The target is a YlxR domain-containing protein from Bacillota.

Target sequence: MRKIPQRTCIVCGEKIDKKNLIRVVKNKEGEVFYDPTGKANGRGAYLCGSDECTEAILKKNALNRAFKMEIDEAVKLKIMDDVKNAKK

Starting antibody Fv, with heavy (HC) and light (LC) chains each numbered sequentially: VH: EVQLVQSGAEVKKPGESLKISCKGSGYDFEDYDIGWVRQMPGKGLEWMGLIDIADDFAEYSPSFQGQVTISADKSITTAYLQWSSLKASDTAMYYCARDDNVTTGTLDSWGQGTLVTVSS VL: DIVMTQTPLSSPVTLGQPASISCRSSQSLQNYKGIYLLSWLQQRPGQPPRLLIYEASTRFSGVPDRFSGSGAGTDFTLKISRVEAEDVGVYYCMQTLLLPLTFGGGTKVEIK

A model of the two together, with the target as the first chain:
Amino acid sequence: MRKIPQRTCIVCGEKIDKKNLIRVVKNKEGEVFYDPTGKANGRGAYLCGSDECTEAILKKNALNRAFKMEIDEAVKLKIMDDVKNAKK
Amino acid sequence: EVQLVQSGAEVKKPGESLKISCKGSGYDFEDYDIGWVRQMPGKGLEWMGLIDIADDFAEYSPSFQGQVTISADKSITTAYLQWSSLKASDTAMYYCARDDNVTTGTLDSWGQGTLVTVSS
Amino acid sequence: DIVMTQTPLSSPVTLGQPASISCRSSQSLQNYKGIYLLSWLQQRPGQPPRLLIYEASTRFSGVPDRFSGSGAGTDFTLKISRVEAEDVGVYYCMQTLLLPLTFGGGTKVEIK
Repeated sequence: MRKIPQRTCIVCGEKIDKKNLIRVVKNKEGEVFYDPTGKANGRGAYLCGSDECTEAILKKNALNRAFKMEIDEAVKLKIMDDVKNAKK
Repeated sequence: EVQLVQSGAEVKKPGESLKISCKGSGYDFEDYDIGWVRQMPGKGLEWMGLIDIADDFAEYSPSFQGQVTISADKSITTAYLQWSSLKASDTAMYYCARDDNVTTGTLDSWGQGTLVTVSS
Repeated sequence: DIVMTQTPLSSPVTLGQPASISCRSSQSLQNYKGIYLLSWLQQRPGQPPRLLIYEASTRFSGVPDRFSGSGAGTDFTLKISRVEAEDVGVYYCMQTLLLPLTFGGGTKVEIK
């Protein structure tokens, strides 16, 4: 019952306990944002938090692939900055 | 062995509700999405939407948004496609398919299909 | 939405001869890793579709090597090197880059 689910980092593919991953969410309105609580309603994409994987948000459009959608560059920049500022 | 087994054929009248099912086995159900595809008689394929099993979150093609509800019950490894009020134009074959967004081709395993016939 | 255009509509082929099916997308199907997210499906008469090729050129498990996919950008091709009787059916390309997923209109392969 208390097992921590695991998720895969969308960039490096490492499988990690969900509580130790960074969550980016797409909600039903189509908004994409960093979810520091882990509880925002929506579809989650997860990142391990390494600098390389965080930079992939902008440099490699990693969120576009994960959500299969176009995402404005300004939105990706904000998410990348938010993730960088949310240290483990 | 990955299997998706769908519920049996349905004959319905316009205005009736319907919920059809897709039961997955042979894999970790939460690791994949389940997509739904319509094939109208003699026509091609149309993606209707998906359910993200892990997050319990449905996404819809704009053409089907508000027309159907996609859901799942993880405890019995089953996804559902549901209409509140059927139309004659809903007559079609409906397929579920397993959706891997990460490593393999999307829609890599398909159910056998559920034929829905809606006639007055 | 990404529009997928498939030609020919019908491809009658003599047993043992090659078949070639073309698919064009309204925009590049290349993802951030440089991979083309284009799949090919086969639907035999009376059966559900099955995955043949994904990522433009990778054969799915259990698919015979007479099926090959190629292409880049917006232009993709499925080839059957020697058509067998069991290859009769409708073939669809499918883009998996963006939601909604979209399909080509289908190409019917039949024996003449």

Every structure and binding effect described here is computed rather than measured.

## Mutant 1

The mutant combining HC Asp31Pro, HC Asp55Tyr and LC Leu98Phe is predicted to be a worse binder than the reference, initially the starting design. In that design, HC Asp55 in CDR-H2 forms a salt bridge with target Arg23, lies against Arg43 and hydrogen-bonds to the Gly44 backbone. HC Asp31 grazes target Lys15, and LC Leu98 rests on target Lys68 and Met69. The mutant has no reliable pose, and no single replacement can be blamed.

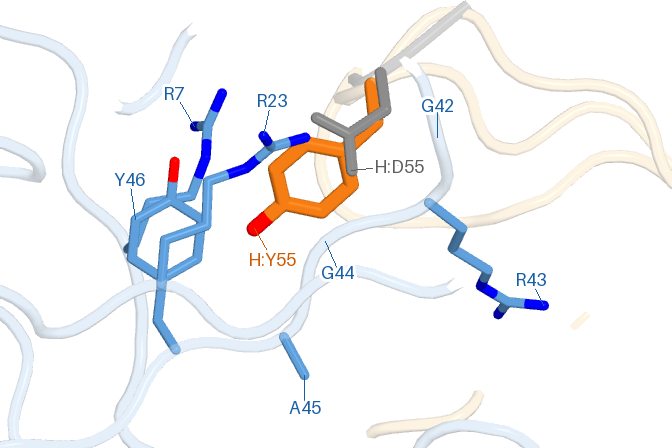
HC Asp55Tyr near target Arg23, Arg43 and Gly44, with the old side chain gray, the new one orange and target residues blue. These views use one predicted model apiece and draw its polar contacts as dashes; some don't hold up in repeat predictions, and the text doesn't count them.

## Mutant 2

The HC Asp55Val and LC Tyr32Gln mutant is expected to lose affinity. Valine cannot pair with target Arg23, and glutamine lacks the CDR-L1 ring that lies across target Lys60, Asn61, Ala62 and Arg65. Either loss could matter, but the new contacts are uncertain.

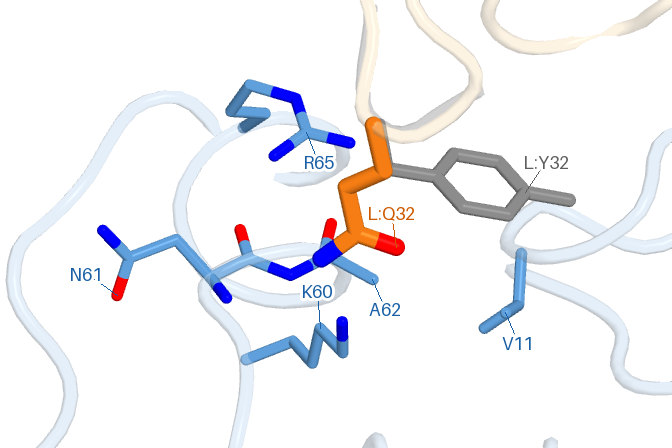
LC Tyr32Gln near target Lys60, Asn61 and Arg65, with the old binder overlaid on the new pose.

## Mutant 3

Judged against the reference, LC Tyr32Leu confers diminished predicted binding. No dependable pose emerges, but leucine presumably fails to reproduce the fit of tyrosine against the target helix. Hydrophobicity alone seems insufficient here.

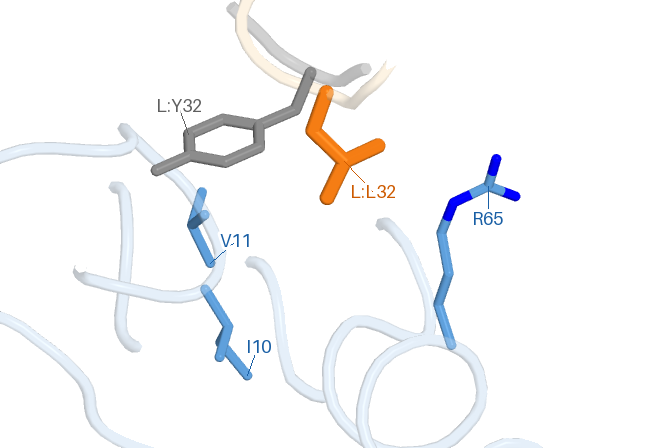
LC Tyr32Leu with target Ile10, Val11 and Arg65, the old binder overlaid on the new pose.

## Mutant 4

With HC Asp55Leu, HC Asn101Trp and LC Leu98Gln, predicted binding goes down. The replacements remove a polar partner of target Arg23, enlarge a CDR-H3 residue that skims target Arg43, and put an amide where leucine meets target Lys68 and Met69. The complex is too uncertain to show which matters most.

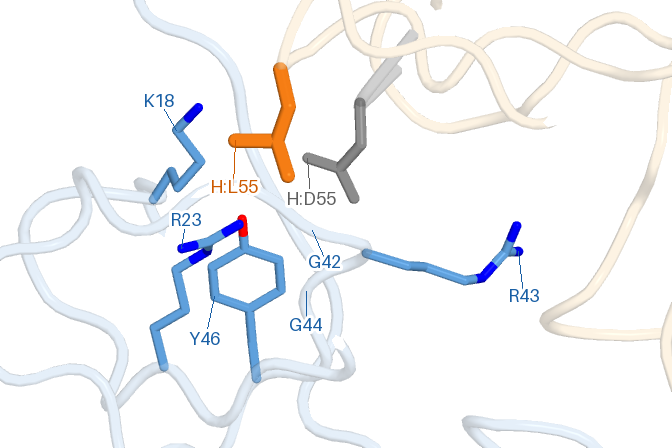
HC Asp55Leu near target Arg23, Arg43 and Tyr46.

## Mutant 5

The predicted effect of HC Asp55Asn on affinity is beneficial. Asparagine stays against target Arg43 and exchanges the Arg23 salt bridge and Gly44 backbone bond for hydrogen bonds to Arg23 and Tyr46. Elsewhere, HC Glu30 gains a salt bridge with target Arg7. A compact amide, able both to donate and to accept hydrogen bonds, apparently suits this site better than a charge. This mutant becomes the reference.

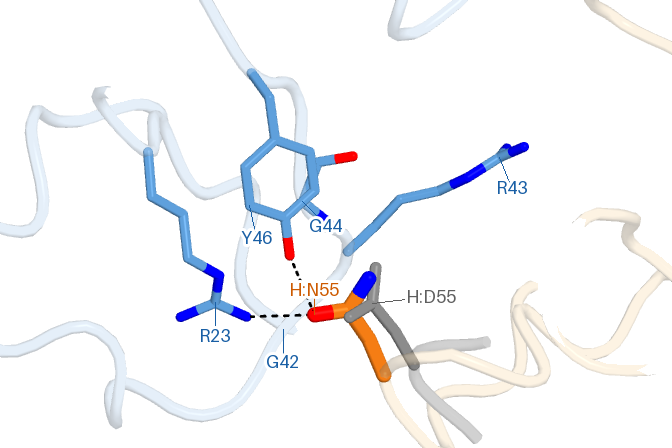
HC Asp55Asn beside target Arg23, Arg43 and Tyr46.

## Mutant 6

Carrying HC Glu30Asp, HC Asn55Asp and LC Thr96Asn, the binder forms a weaker modelled interaction than the reference. HC Asp55 recovers its earlier contacts at the expense of target Tyr46, while the shorter HC Asp30 no longer holds target Arg7. LC Asn96 loses threonine's backbone hydrogen bond to target Lys68. Undoing the previous replacement probably contributes, and the other losses may add to it.

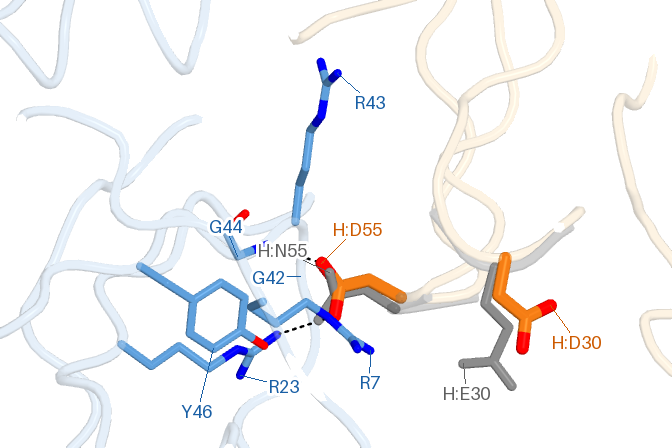
HC Asn55Asp and HC Glu30Asp with target Arg7, Arg23 and Tyr46.

## Mutant 7

The HC Asp52Tyr, LC Lys33Phe and LC Thr96Tyr mutant is predicted to be a far worse binder. In the reference, HC Asp52 forms a salt bridge with target Arg43, LC Lys33 sits near the like-charged target Arg65, and LC Thr96 bonds to target Lys68. The mutant cannot be placed reliably, so both the missing acid and the added aromatic bulk remain plausible causes.

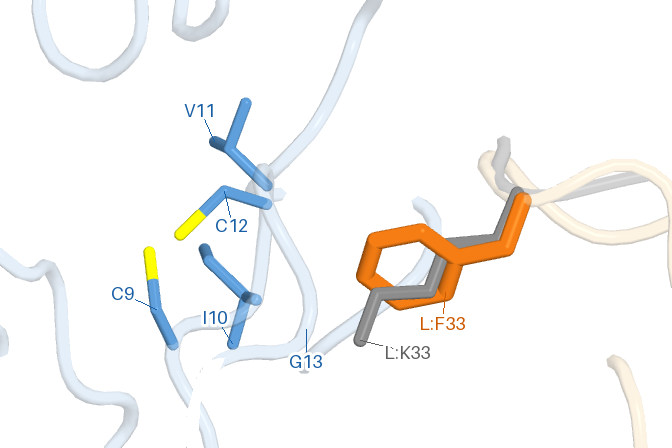
LC Lys33Phe with target Cys9 to Gly13, the old binder overlaid on the new pose.

## Mutant 8

The HC Asn101Trp mutant is expected to lose much of its affinity. Asparagine only brushes target Arg43, Arg65 and Lys68, and tryptophan yields no trustworthy complex. The indole is probably too large, which suggests that light contact need not mean spare room.

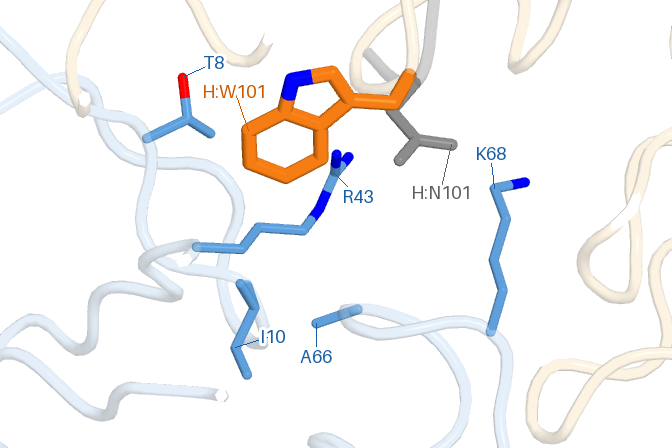
HC Asn101Trp among target Arg43, Ala66 and Lys68.

## Mutant 9

Relative to the reference, LC Leu98Ile confers essentially no change in predicted binding. Leucine in CDR-L3 rests on target Met69, whereas isoleucine only grazes Lys68 and Glu70. HC Asn55 also loses its packing against target Arg43. These contacts appear to contribute little, and the replacement is not kept.

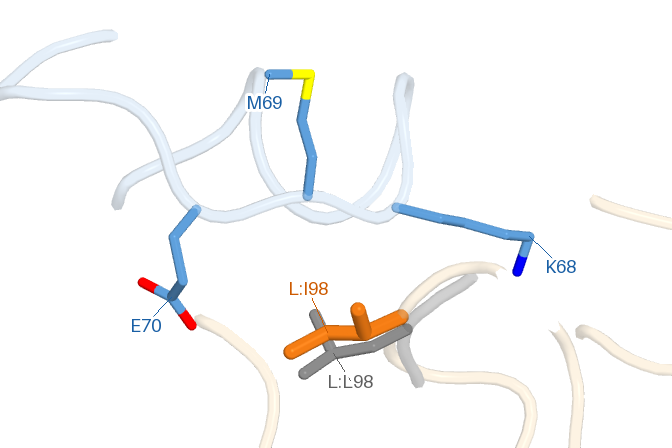
LC Leu98Ile beside target Lys68, Met69 and Glu70.

## Mutant 10

With LC Tyr32Ile and LC Lys33Glu, predicted binding goes up. Isoleucine lies against target Lys60 and Asn61, giving up tyrosine's contacts with Ala62 and Arg65. Glutamate meets target Lys60 and removes a positive charge from beside Arg65. Target Lys68 gains a salt bridge with HC Asp99 and packing from LC Leu101, but loses its bond to LC Thr96. Target Arg43 gains packing from HC Glu59 and loses that from HC Asn55.

Relief of charge repulsion is a reasonable explanation, although neither replacement is tested alone. Both pass into the new reference.

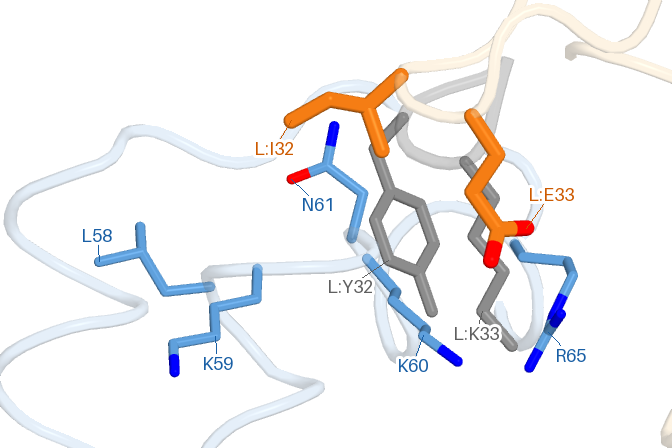
LC Tyr32Ile and LC Lys33Glu near target Lys60, Asn61 and Arg65, with the old binder overlaid on the new pose.

## Mutant 11

The computed effect of HC Asn101Asp on affinity is detrimental. Where asparagine skims target Arg43 and Ala66, aspartate forms a salt bridge with Lys68. However, HC Asp99 loses its own bridge to that lysine, and HC Val102 leaves target Thr8. The new acid seems to displace an existing partner while disturbing the loop's packing.

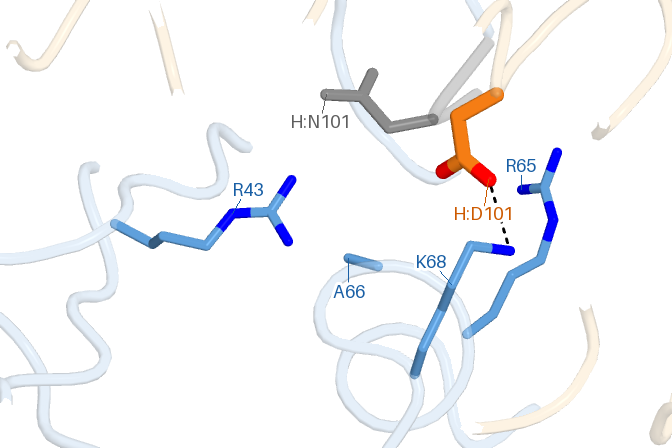
HC Asn101Asp near target Arg43, Ala66 and Lys68.

## Mutant 12

Carrying HC Asp31Glu and HC Asp52Leu, the binder forms a far weaker predicted interaction. In the reference, HC Asp31 pairs with target Lys15, while HC Asp52 pairs with target Arg43 and bonds to the Gly44 backbone. Glutamate preserves the charge and leucine does not, making the latter the likelier cause, though no reliable pose or single replacement confirms this.

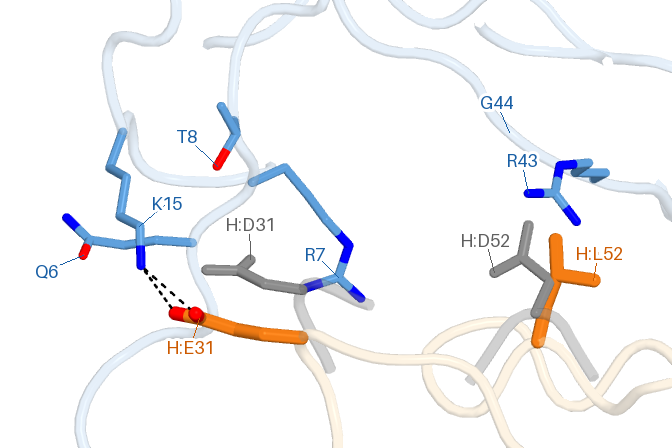
HC Asp31Glu and HC Asp52Leu with target Lys15, Arg43 and Gly44.

## Mutant 13

The HC Leu50Lys and HC Phe57Asp mutant is modelled as a far worse binder. Both original side chains lie against target Arg43, and the phenylalanine also covers Lys28 and Gly42. The new contacts are unresolved, but lysine may repel the arginine, and aspartate offers little of the ring's packing surface.

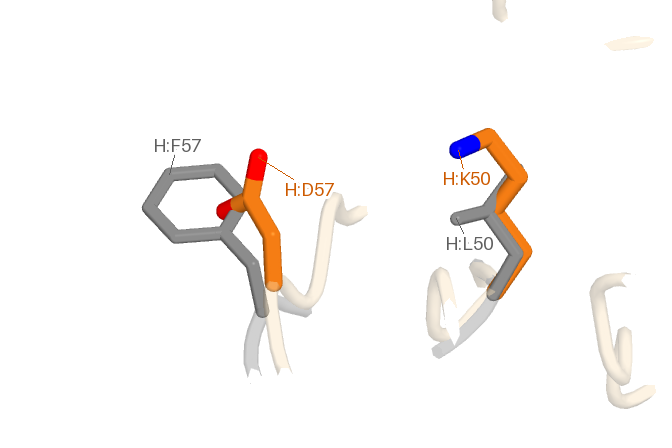
HC Phe57Asp and HC Leu50Lys, with the old binder overlaid on the new pose and no target residue close enough to draw.

## Mutant 14

The LC Leu97Asp mutant is expected to keep roughly the affinity of the reference. Either side chain makes only glancing contact with target Lys68 and Met69, which probably explains the tolerance. HC Val102 gains a backbone hydrogen bond to target Arg65 without evident benefit, and the reference stands.

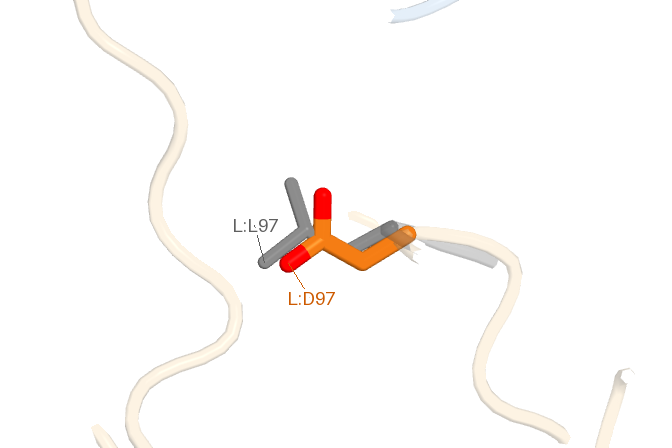
LC Leu97Asp, with no target residue close enough to draw.

## Mutant 15

Judged against the reference, HC Asn55Pro confers greatly diminished predicted binding. The hydrogen bonds to target Arg23 and Tyr46 give way to faint contacts with Arg23 and Gly42 to Gly44, and HC Asp99 loses its bridge to target Lys68. Proline has no polar side chain and may also distort CDR-H2.

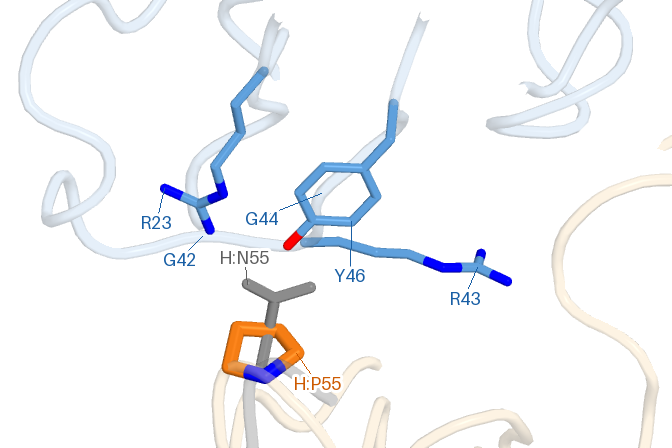
HC Asn55Pro near target Arg23, Arg43 and Tyr46.

## Mutant 16

With HC Asp28Thr, HC Asp99Leu and LC Leu37Glu, predicted binding rises sharply. LC Glu37 forms a salt bridge with target Arg65 where leucine has no steady contact, and LC Glu55 joins it. HC Leu99 trades the salt bridge with target Lys68 for packing, while the HC Gly105 backbone bonds to that lysine and HC Val102 meets target Ile10. In CDR-H1, HC Thr28 gives up the bridge to target Lys15, and HC Glu30 loses that to target Arg7.

The gains around target Arg65 and Lys68 seem to outweigh these losses, although the credit cannot be divided among the replacements. All three are kept.

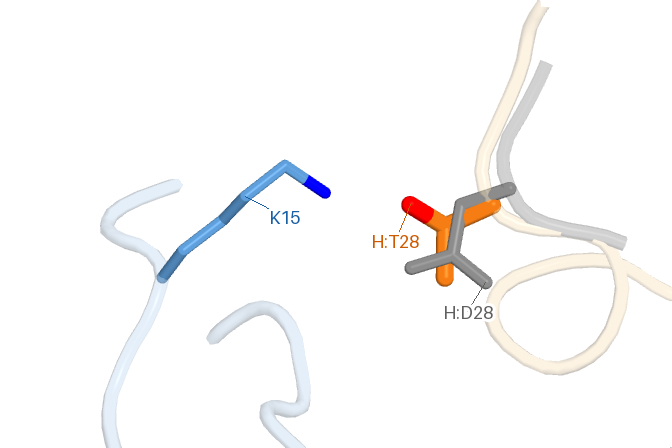
HC Asp28Thr beside target Lys15.

## The resulting design

Mutant 16 is the best design overall and is predicted to bind far better than the start. It carries HC Asp28Thr, Asp55Asn and Asp99Leu, with LC Tyr32Ile, Lys33Glu and Leu37Glu, and its interface is modelled with confidence.

Final sequence: VH: EVQLVQSGAEVKKPGESLKISCKGSGYTFEDYDIGWVRQMPGKGLEWMGLIDIANDFAEYSPSFQGQVTISADKSITTAYLQWSSLKASDTAMYYCARLDNVTTGTLDSWGQGTLVTVSS VL: DIVMTQTPLSSPVTLGQPASISCRSSQSLQNIEGIYELSWLQQRPGQPPRLLIYEASTRFSGVPDRFSGSGAGTDFTLKISRVEAEDVGVYYCMQTLLLPLTFGGGTKVEIK

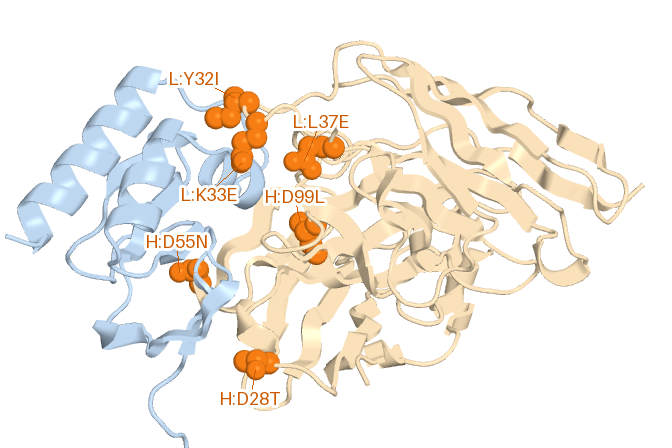
The final complex, with the target pale blue, the binder pale orange and side chains that differ from the start as orange spheres.

Against this basic surface, the predictions favor well-placed acids supported by nonpolar packing. Target Arg43 is held by HC Asp33, Asp52 and Glu59, with HC Leu50 and Phe57 alongside. HC position 55 does best with asparagine, which links target Arg23 and Tyr46. Along the target helix, the favored combination has LC Ile32 and Glu33 against Lys60 and Asn61, and LC Glu37 and Glu55 paired with Arg65. Target Lys68 is served by leucine at position 99 of each chain and by backbone hydrogen bonds.

The predictions disfavor tryptophan or aspartate at HC position 101, proline at HC position 55 and a lone leucine replacement at LC position 32. With less certainty, since the replacements come in groups, they also discourage stripping acid or aromatic packing from around target Arg43, and placing lysine near target Arg43 or Arg65.